# Side-chain changes in a minibinder against a methyltransferase DNA-binding domain

The target was a methylated-DNA-[protein]-cysteine S-methyltransferase DNA binding domain-containing protein from Gammaproteobacteria, possibly represented here by a single domain. Its binding site combined helical surfaces with neighbouring loops and the C-terminus.

Target sequence: MNNTFDRFCLVLSQLPKGYVCSYGHLAKLAGLGGPRQSSQLLKHLPSDSTLPWYRVVNAQGKLADFVGADKQRLLLEAEGITFTSAGYIPRHYFL

Starting binder, with 64 residues and two helices: MEPEEEEEERLEVKMAFLKAHISNISEAARRGEISSEELEKAIKQLREMMEEFLEEWKKILRAQ

Computed backbone of the complex, before any changes:
């Protein structure tokens, strides 16, 4: 019914384990206006959603400083992502 | 949305992610920003993504 949100969820569901996508690239694939809309739609996911919200990061590969950041890092590491010593996700993990 | 349309859209998104992965691996390798071990892992993951794409495509073709 909301084609934009439905497409956003479709794109997000296709992000494979062990990879990340920037807010901006997700926006491009979903037909959104930019990365802020990606962030807004992520916040609209139901609390019981199984969609991989944690695989979406900023383009620099740094996790935001927020309450869930430690959990997000653990989830990504469990999927096989190795962060640099400076705390960034290397570019070759990006889709 | 029609089920066939959703399946084709899903396949289109998988292809876009495959293209992005190839581009990012190629760029990292060209710049010397990926170790041999990291490259092997990335290529293995690319192979897995390709296999998933082909399996989904086969299911669409067989459903015709």
């Amino acid at each position: 019914m909301n084609n934009t949100f439905d497409r956003f969820c479709l794109v997000l569901s296709q992000l494979p384990k062990g990879y990340v996508c920037s807010y901006g690239h997700l926006a491009k694939l979903a037909g959104l206006g930019g990365p802020r809309q990606s962030s807004q739609l992520l916040k609209h996911l139901p609390s019981d959603s199984t969609l991989p919200w944690y695989r979406v990061v900023n383009a620099q590969g740094k996790l935001a400083d927020f309450v869930g950041a430690d959990k997000q890092r653990l989830l990504l590491e469990a999927e096989g992502i190795t962060f640099t010593s400076a705390g960034y996700i290397p570019r070759h993990y990006f889709l | 949305m029609e089920p066939e349309e959703e399946e084709e859209e899903r396949l289109e998104v998988k292809m876009a992610f495959l293209k992005a992965h190839i581009s990012n691996i190629s760029e990292a390798a060209r710049r010397g920003e990926i170790s041999s071990e990291e490259l092997e892992k990335a290529i293995k993951q690319l192979r897995e993504m390709m296999e998933e794409f082909l399996e989904e495509w086969k299911k669409i073709l067989r459903a015709q």

All structures and outcomes described here came from computational models, and none was checked by experiment. Each mutant was made from, and compared with, the current lead, meaning the best binder design up to that point.

## Helix 1 and neighbouring contacts

Phe17His replaced a ring that lay against target Val11, Gln14, Leu15, Leu29 and Leu95. The mutant was a far poorer predicted binder than the starting design. It could not be placed reliably on the target, probably because a smaller, polar ring suited this largely hydrophobic patch badly.

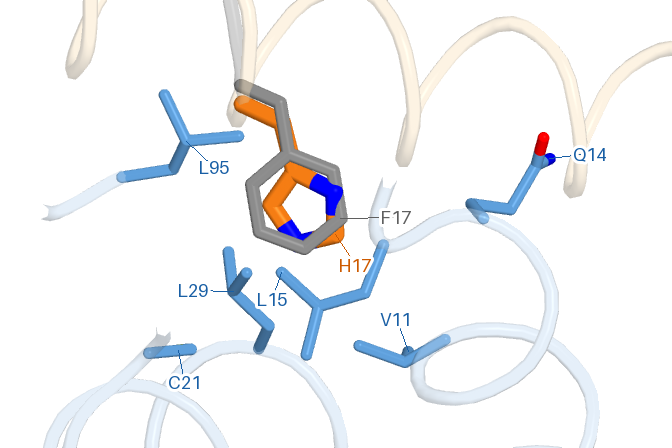
Phe17His overlaid on the earlier pose near target Val11, Leu15, Leu29 and Leu95, with the old side chain gray, the new one orange and target residues blue. Each close-up shows one of several predicted models, with close polar atoms joined by dashes; only those that persist from model to model count as bonds in the text.

Glu9Arg reversed the charge of a residue that touched target Arg7 and Leu10 and formed a salt bridge with the former. It underperformed in silico. The new arginine still reached target Leu10 but sat close to Arg7, suggesting that repulsion had replaced attraction.

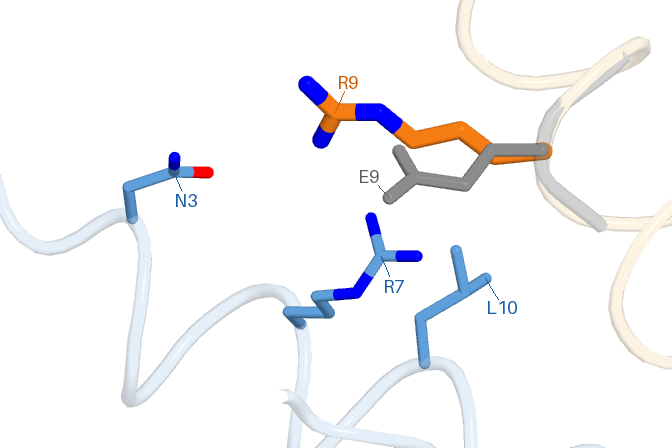
Glu9Arg beside target Asn3, Arg7 and Leu10.

Ala20Leu enlarged a side chain resting on target Leu95. The result was a poorer predicted binder. Its bound position was uncertain, but leucine may have been too bulky for the available space.

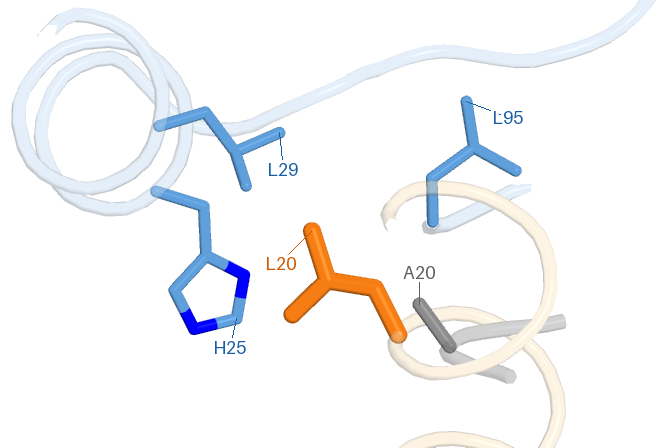
Ala20Leu with target His25, Leu29 and Leu95.

Leu11Val shortened a residue that only grazed target Gln14. Predicted binding was about the same, and the change was not retained. Valine made no persistent target contact, so the original touch was probably dispensable.

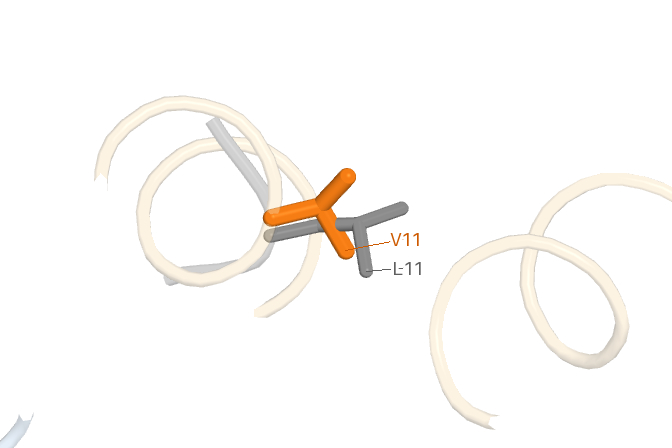
Leu11Val, with no target residue close enough to be drawn.

In Ala16Gly + Phe17Leu, the original alanine brushed target Leu29, while the phenylalanine covered the hydrophobic patch. The pair underperformed in silico. No dependable binding arrangement emerged. Reduced hydrophobic coverage or a more flexible helix could have been responsible, but the two changes were not separated.

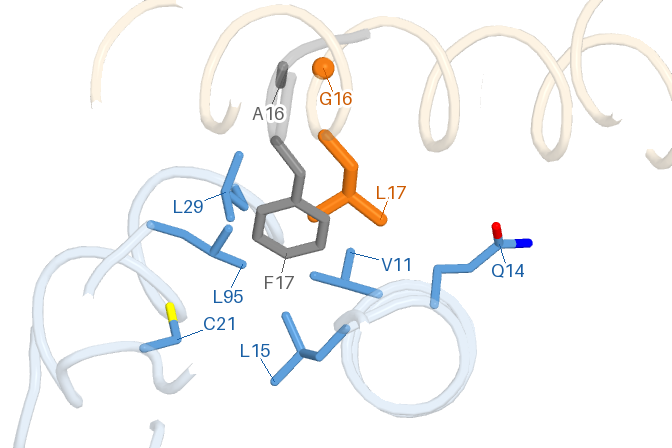
Ala16Gly + Phe17Leu near target Val11, Leu15, Leu29 and Leu95.

Val13His + Gln45Arg altered a valine touching target Val11 and Gln14, and a helix 2 glutamine touching target Tyr19. This mutant was a much poorer predicted binder. Its placement was unresolved; a polar ring in a hydrophobic contact, the added charge, or both may have interfered.

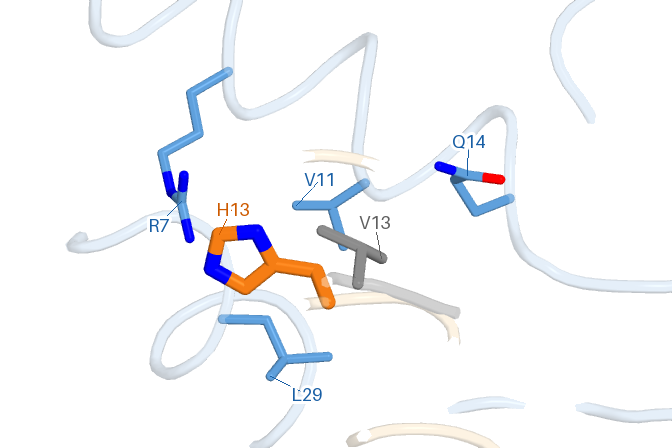
Val13His overlaid on the earlier pose, with target Arg7, Val11, Gln14 and Leu29.

Leu11Asp put a negative charge in place of the leucine that skimmed target Gln14. It underperformed by a wide margin in silico. No reliable complex was obtained. Losing so slight a contact hardly explained this, and aspartate, a poor helix former, may instead have destabilized the binder itself.

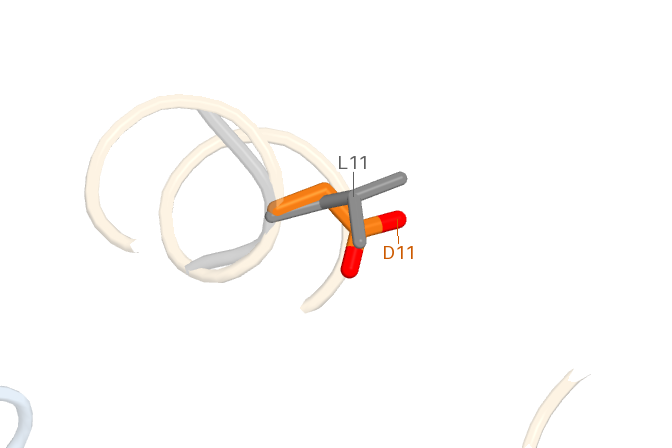
Leu11Asp, with no target residue within drawing range.

Leu11Lys placed a positive charge at the same peripheral position. A poorer predicted binder resulted. Lysine found no lasting partner on the target, and binder Glu9 lost its contact with target Leu10. Since valine was tolerated and neither charge was, hydrophobicity here plausibly supported the binder's own structure.

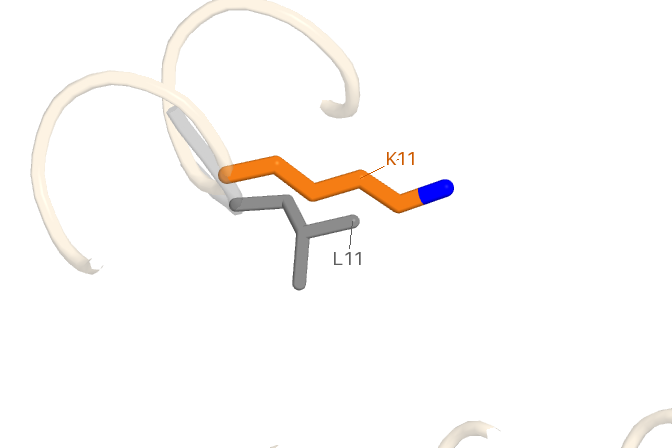
Leu11Lys, with no target residue near enough to appear.

Lys14Val replaced a binder lysine that lay against target Gln14 and hydrogen-bonded to it. The mutant was roughly level with the current lead in silico and was not adopted. Valine kept the packing without the hydrogen bond, suggesting that the lysine's bond contributed little overall.

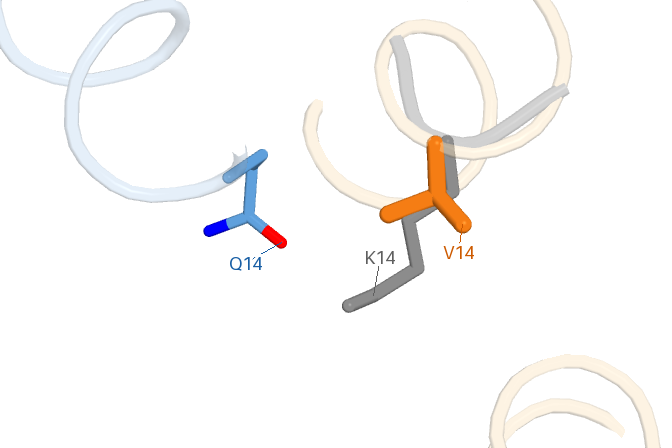
Binder change Lys14Val beside target Gln14.

Glu9Ile + Asn24Trp exchanged both the glutamate paired with target Arg7 and an asparagine hydrogen-bonded to the backbone of target Phe94. The combination was a poorer predicted binder. Its orientation on the target remained uncertain. Giving up either polar interaction, or accommodating the large tryptophan, might have been costly.

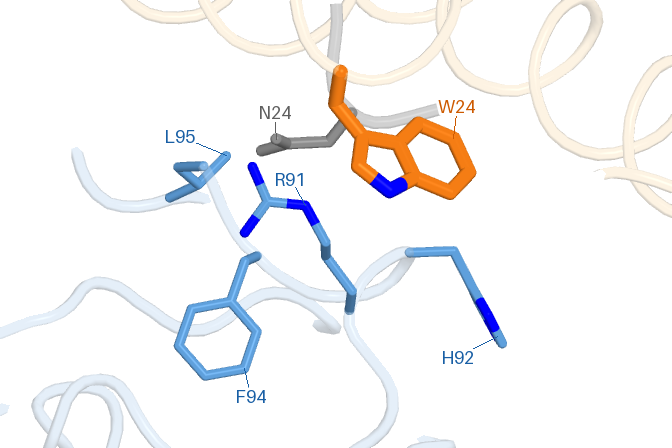
Asn24Trp among target Arg91, His92, Phe94 and Leu95.

Phe17Ala + Lys41Met changed the ring on the hydrophobic patch and a helix 2 lysine that hydrogen-bonded to the backbone of target Gly80. In silico, the mutant underperformed severely. No convincing bound arrangement was found. Loss of the ring was a plausible cause, given Phe17His, although Lys41Met may also have contributed.

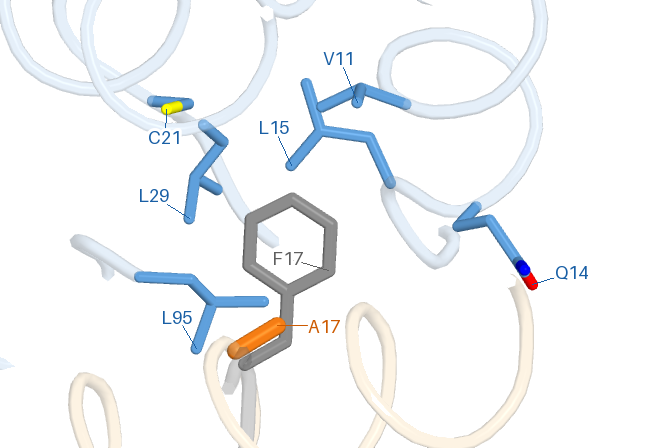
Phe17Ala overlaid on the earlier pose, with target Val11, Leu15, Leu29 and Leu95.

## Around target Leu95 and Leu29

Ala20Gly removed the methyl group that rested on target Leu95. This mutant outperformed the starting design in silico and became the current lead. Glycine only grazed target Phe94 and Leu95, but binder Asn24 now met target Arg91, and binder Gln45 gained a backbone hydrogen bond with target Tyr19. Removing the methyl may have let both helices settle more favorably.

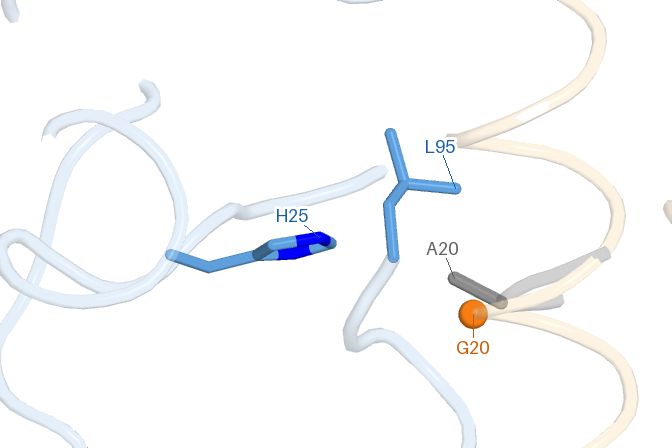
Ala20Gly beside target His25 and Leu95.

Met49Phe replaced a helix 2 methionine that, in the current lead, touched target Tyr19 and Leu95. It gave a better predicted binder and was carried forward with Ala20Gly. Phenylalanine kept both contacts and added target Pro16, probably because a broad, rigid ring filled this nonpolar surface more fully. Elsewhere, binder Lys14 gained packing against target Gln14, while binder Lys41 and Gln45 gained hydrogen bonds to target Tyr93 and the Gly18 backbone, respectively.

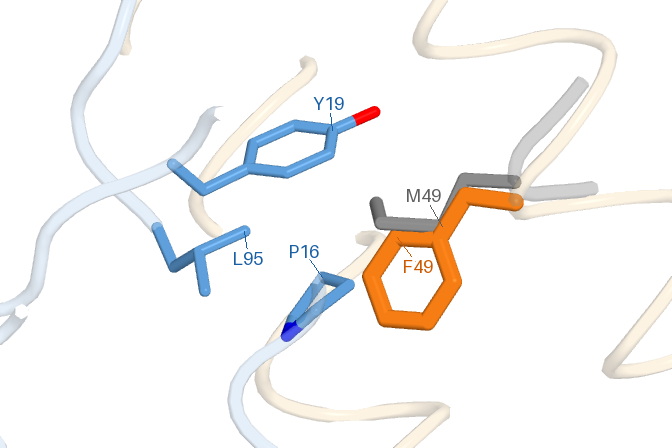
Met49Phe with target Pro16, Tyr19 and Leu95.

Gly20Phe introduced a ring where glycine lightly touched target Phe94 and Leu95. It underperformed the current lead in silico. Although the ring reached target His25 and Leu95, binder Ala16, Asn24 and Glu38 lost their respective packing against target Leu29, Phe94 and His92. As with leucine, bulk here seemed to disturb the wider fit.

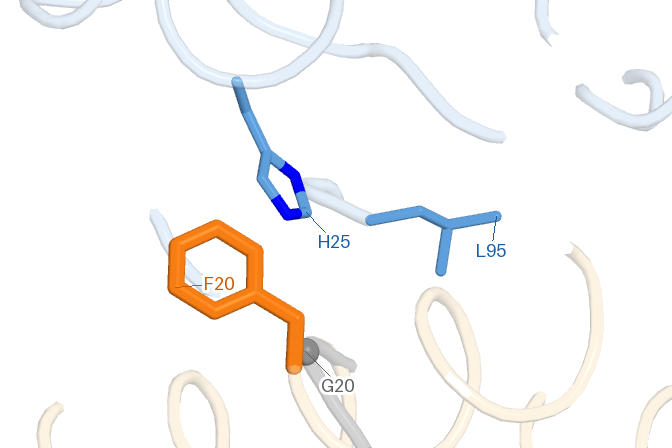
Gly20Phe beside target His25 and Leu95.

Ala16Ile enlarged a residue that by then sat against target Leu29. The mutant was a far poorer predicted binder. Isoleucine kept that contact, and binder His21 gained a hydrogen bond to target Tyr19. However, binder Asn24 lost its hydrogen bond to target Arg91 and its packing against Arg91 and Phe94, so the branched side chain may have shifted helix 1.

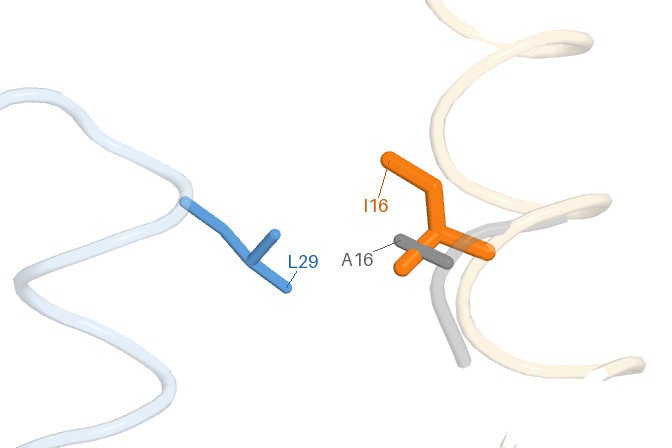
Ala16Ile next to target Leu29.

## Polar contacts at target Gln14 and the Tyr19 loop

Lys14Gln + Lys19Gln neutralized two helix 1 lysines, the first lying against target Gln14 and the second lacking a regular target partner. The pair outperformed the current lead in silico, and both changes were kept. Binder Gln14 packed against and hydrogen-bonded to target Gln14, binder Gln19 remained unengaged, and binder His21 gained a hydrogen bond to target Tyr19. Amide pairing or reduced positive charge could have helped, but neither change was examined alone.

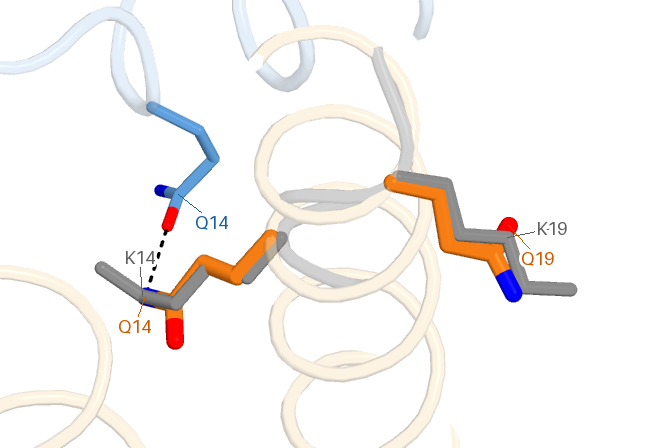
Binder changes Lys14Gln + Lys19Gln with target Gln14.

Gln45Arg, this time alone, replaced the glutamine that made backbone hydrogen bonds with target Gly18 and Tyr19. It produced a much poorer predicted binder. Arginine kept both bonds and lay against target Tyr19 and Tyr93, and helix 1 gained contacts with target Leu10, Cys21 and Leu95. Yet binder His21 and Lys41 lost their hydrogen bonds to target Tyr19 and Gly80, and binder Glu38 parted from target His92. The long, charged side chain apparently disrupted more than it added.

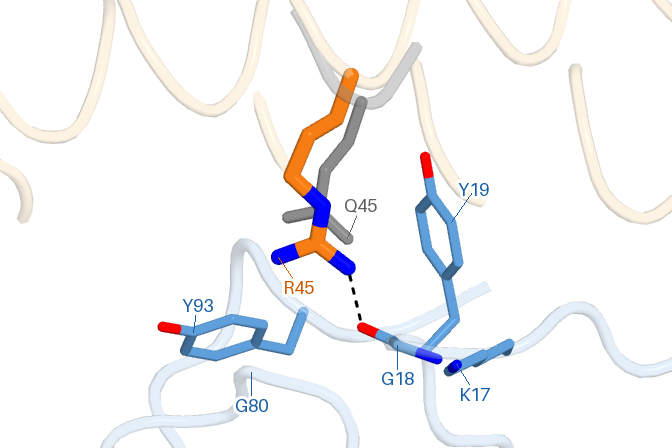
Gln45Arg among target Lys17, Gly18, Tyr19, Gly80 and Tyr93.

Glu27Asp + Gln45Arg combined the same replacement of the loop-binding glutamine with shortening of a helix 1 glutamate that had no consistent target contact. The mutant underperformed heavily in silico. Aspartate likewise found no partner, while arginine hydrogen-bonded to target His92 instead of Gly18. Binder His21 again lost its bond to target Tyr19, and binder Asn24 and Ala28 lost packing against target Phe94 and Arg91. Arginine alone could have accounted for the outcome.

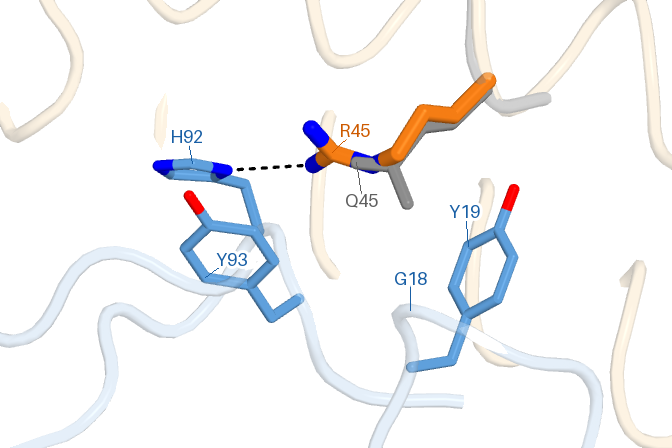
Gln45Arg in the double mutant, with target Gly18, Tyr19, His92 and Tyr93.

Gln45Lys substituted a different positive residue for the glutamine bonded to target Gly18 and Tyr19. This was a poorer predicted binder than the current lead. Lysine stayed on target Tyr19 but lost the Gly18 bond, and binder His21, Glu38 and Lys41 lost the same interactions as with arginine alone. Extra length or positive charge, perhaps because target Lys17 was nearby, seemed unsuitable here.

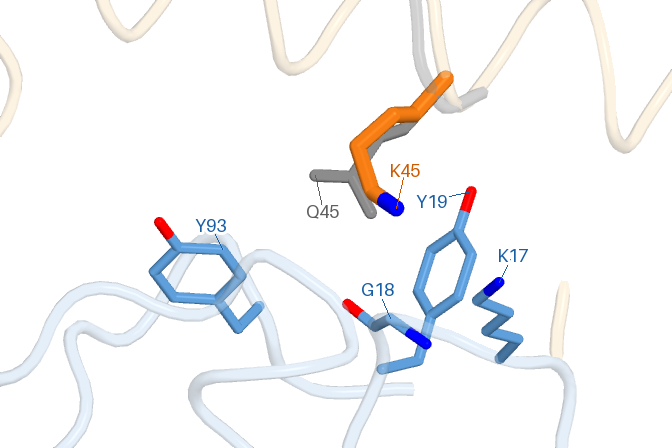
Gln45Lys near target Lys17, Gly18, Tyr19 and Tyr93.

## The whole interface

The best design carried Lys14Gln + Lys19Gln + Ala20Gly + Met49Phe. It was a far better predicted binder than the starting design, and its interface was modelled with confidence.

Final sequence: MEPEEEEEERLEVQMAFLQGHISNISEAARRGEISSEELEKAIKQLREFMEEFLEEWKKILRAQ

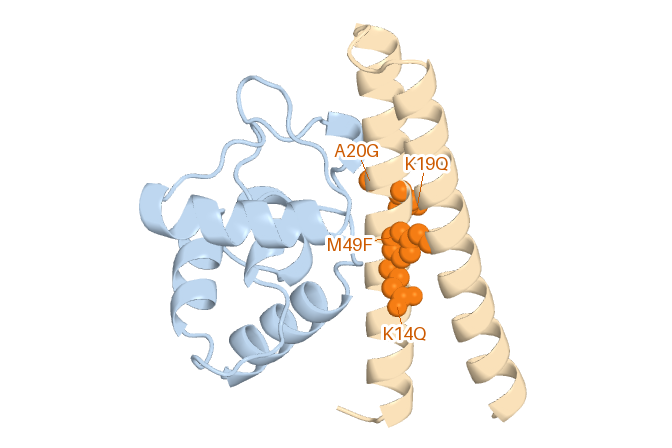
The final complex, with the target pale blue, the binder pale orange and side chains that differ from the start as orange spheres.

The predictions favored two aromatic anchors on the binder: Phe17 against target Leu15, Leu29 and Leu95, and Phe49 against target Pro16, Tyr19 and Leu95. Small residues were preferred nearby, with alanine at binder position 16 and glycine at 20. The favored polar arrangement paired binder Glu9 with target Arg7, and neutral binder Gln45 with the target loop at Gly18 and Tyr19. Glutamines at binder positions 14 and 19 were favored as a pair. Binder Val13, Asn24 and Lys41 supplied further contacts, although their individual importance was not isolated.

The models disfavored histidine at binder position 17, bulk at 16 or 20, positive charge at 9 or 45, and either charge at 11. Larger side chains that gained local contacts at the expense of the surrounding interface gave poorer predicted binders.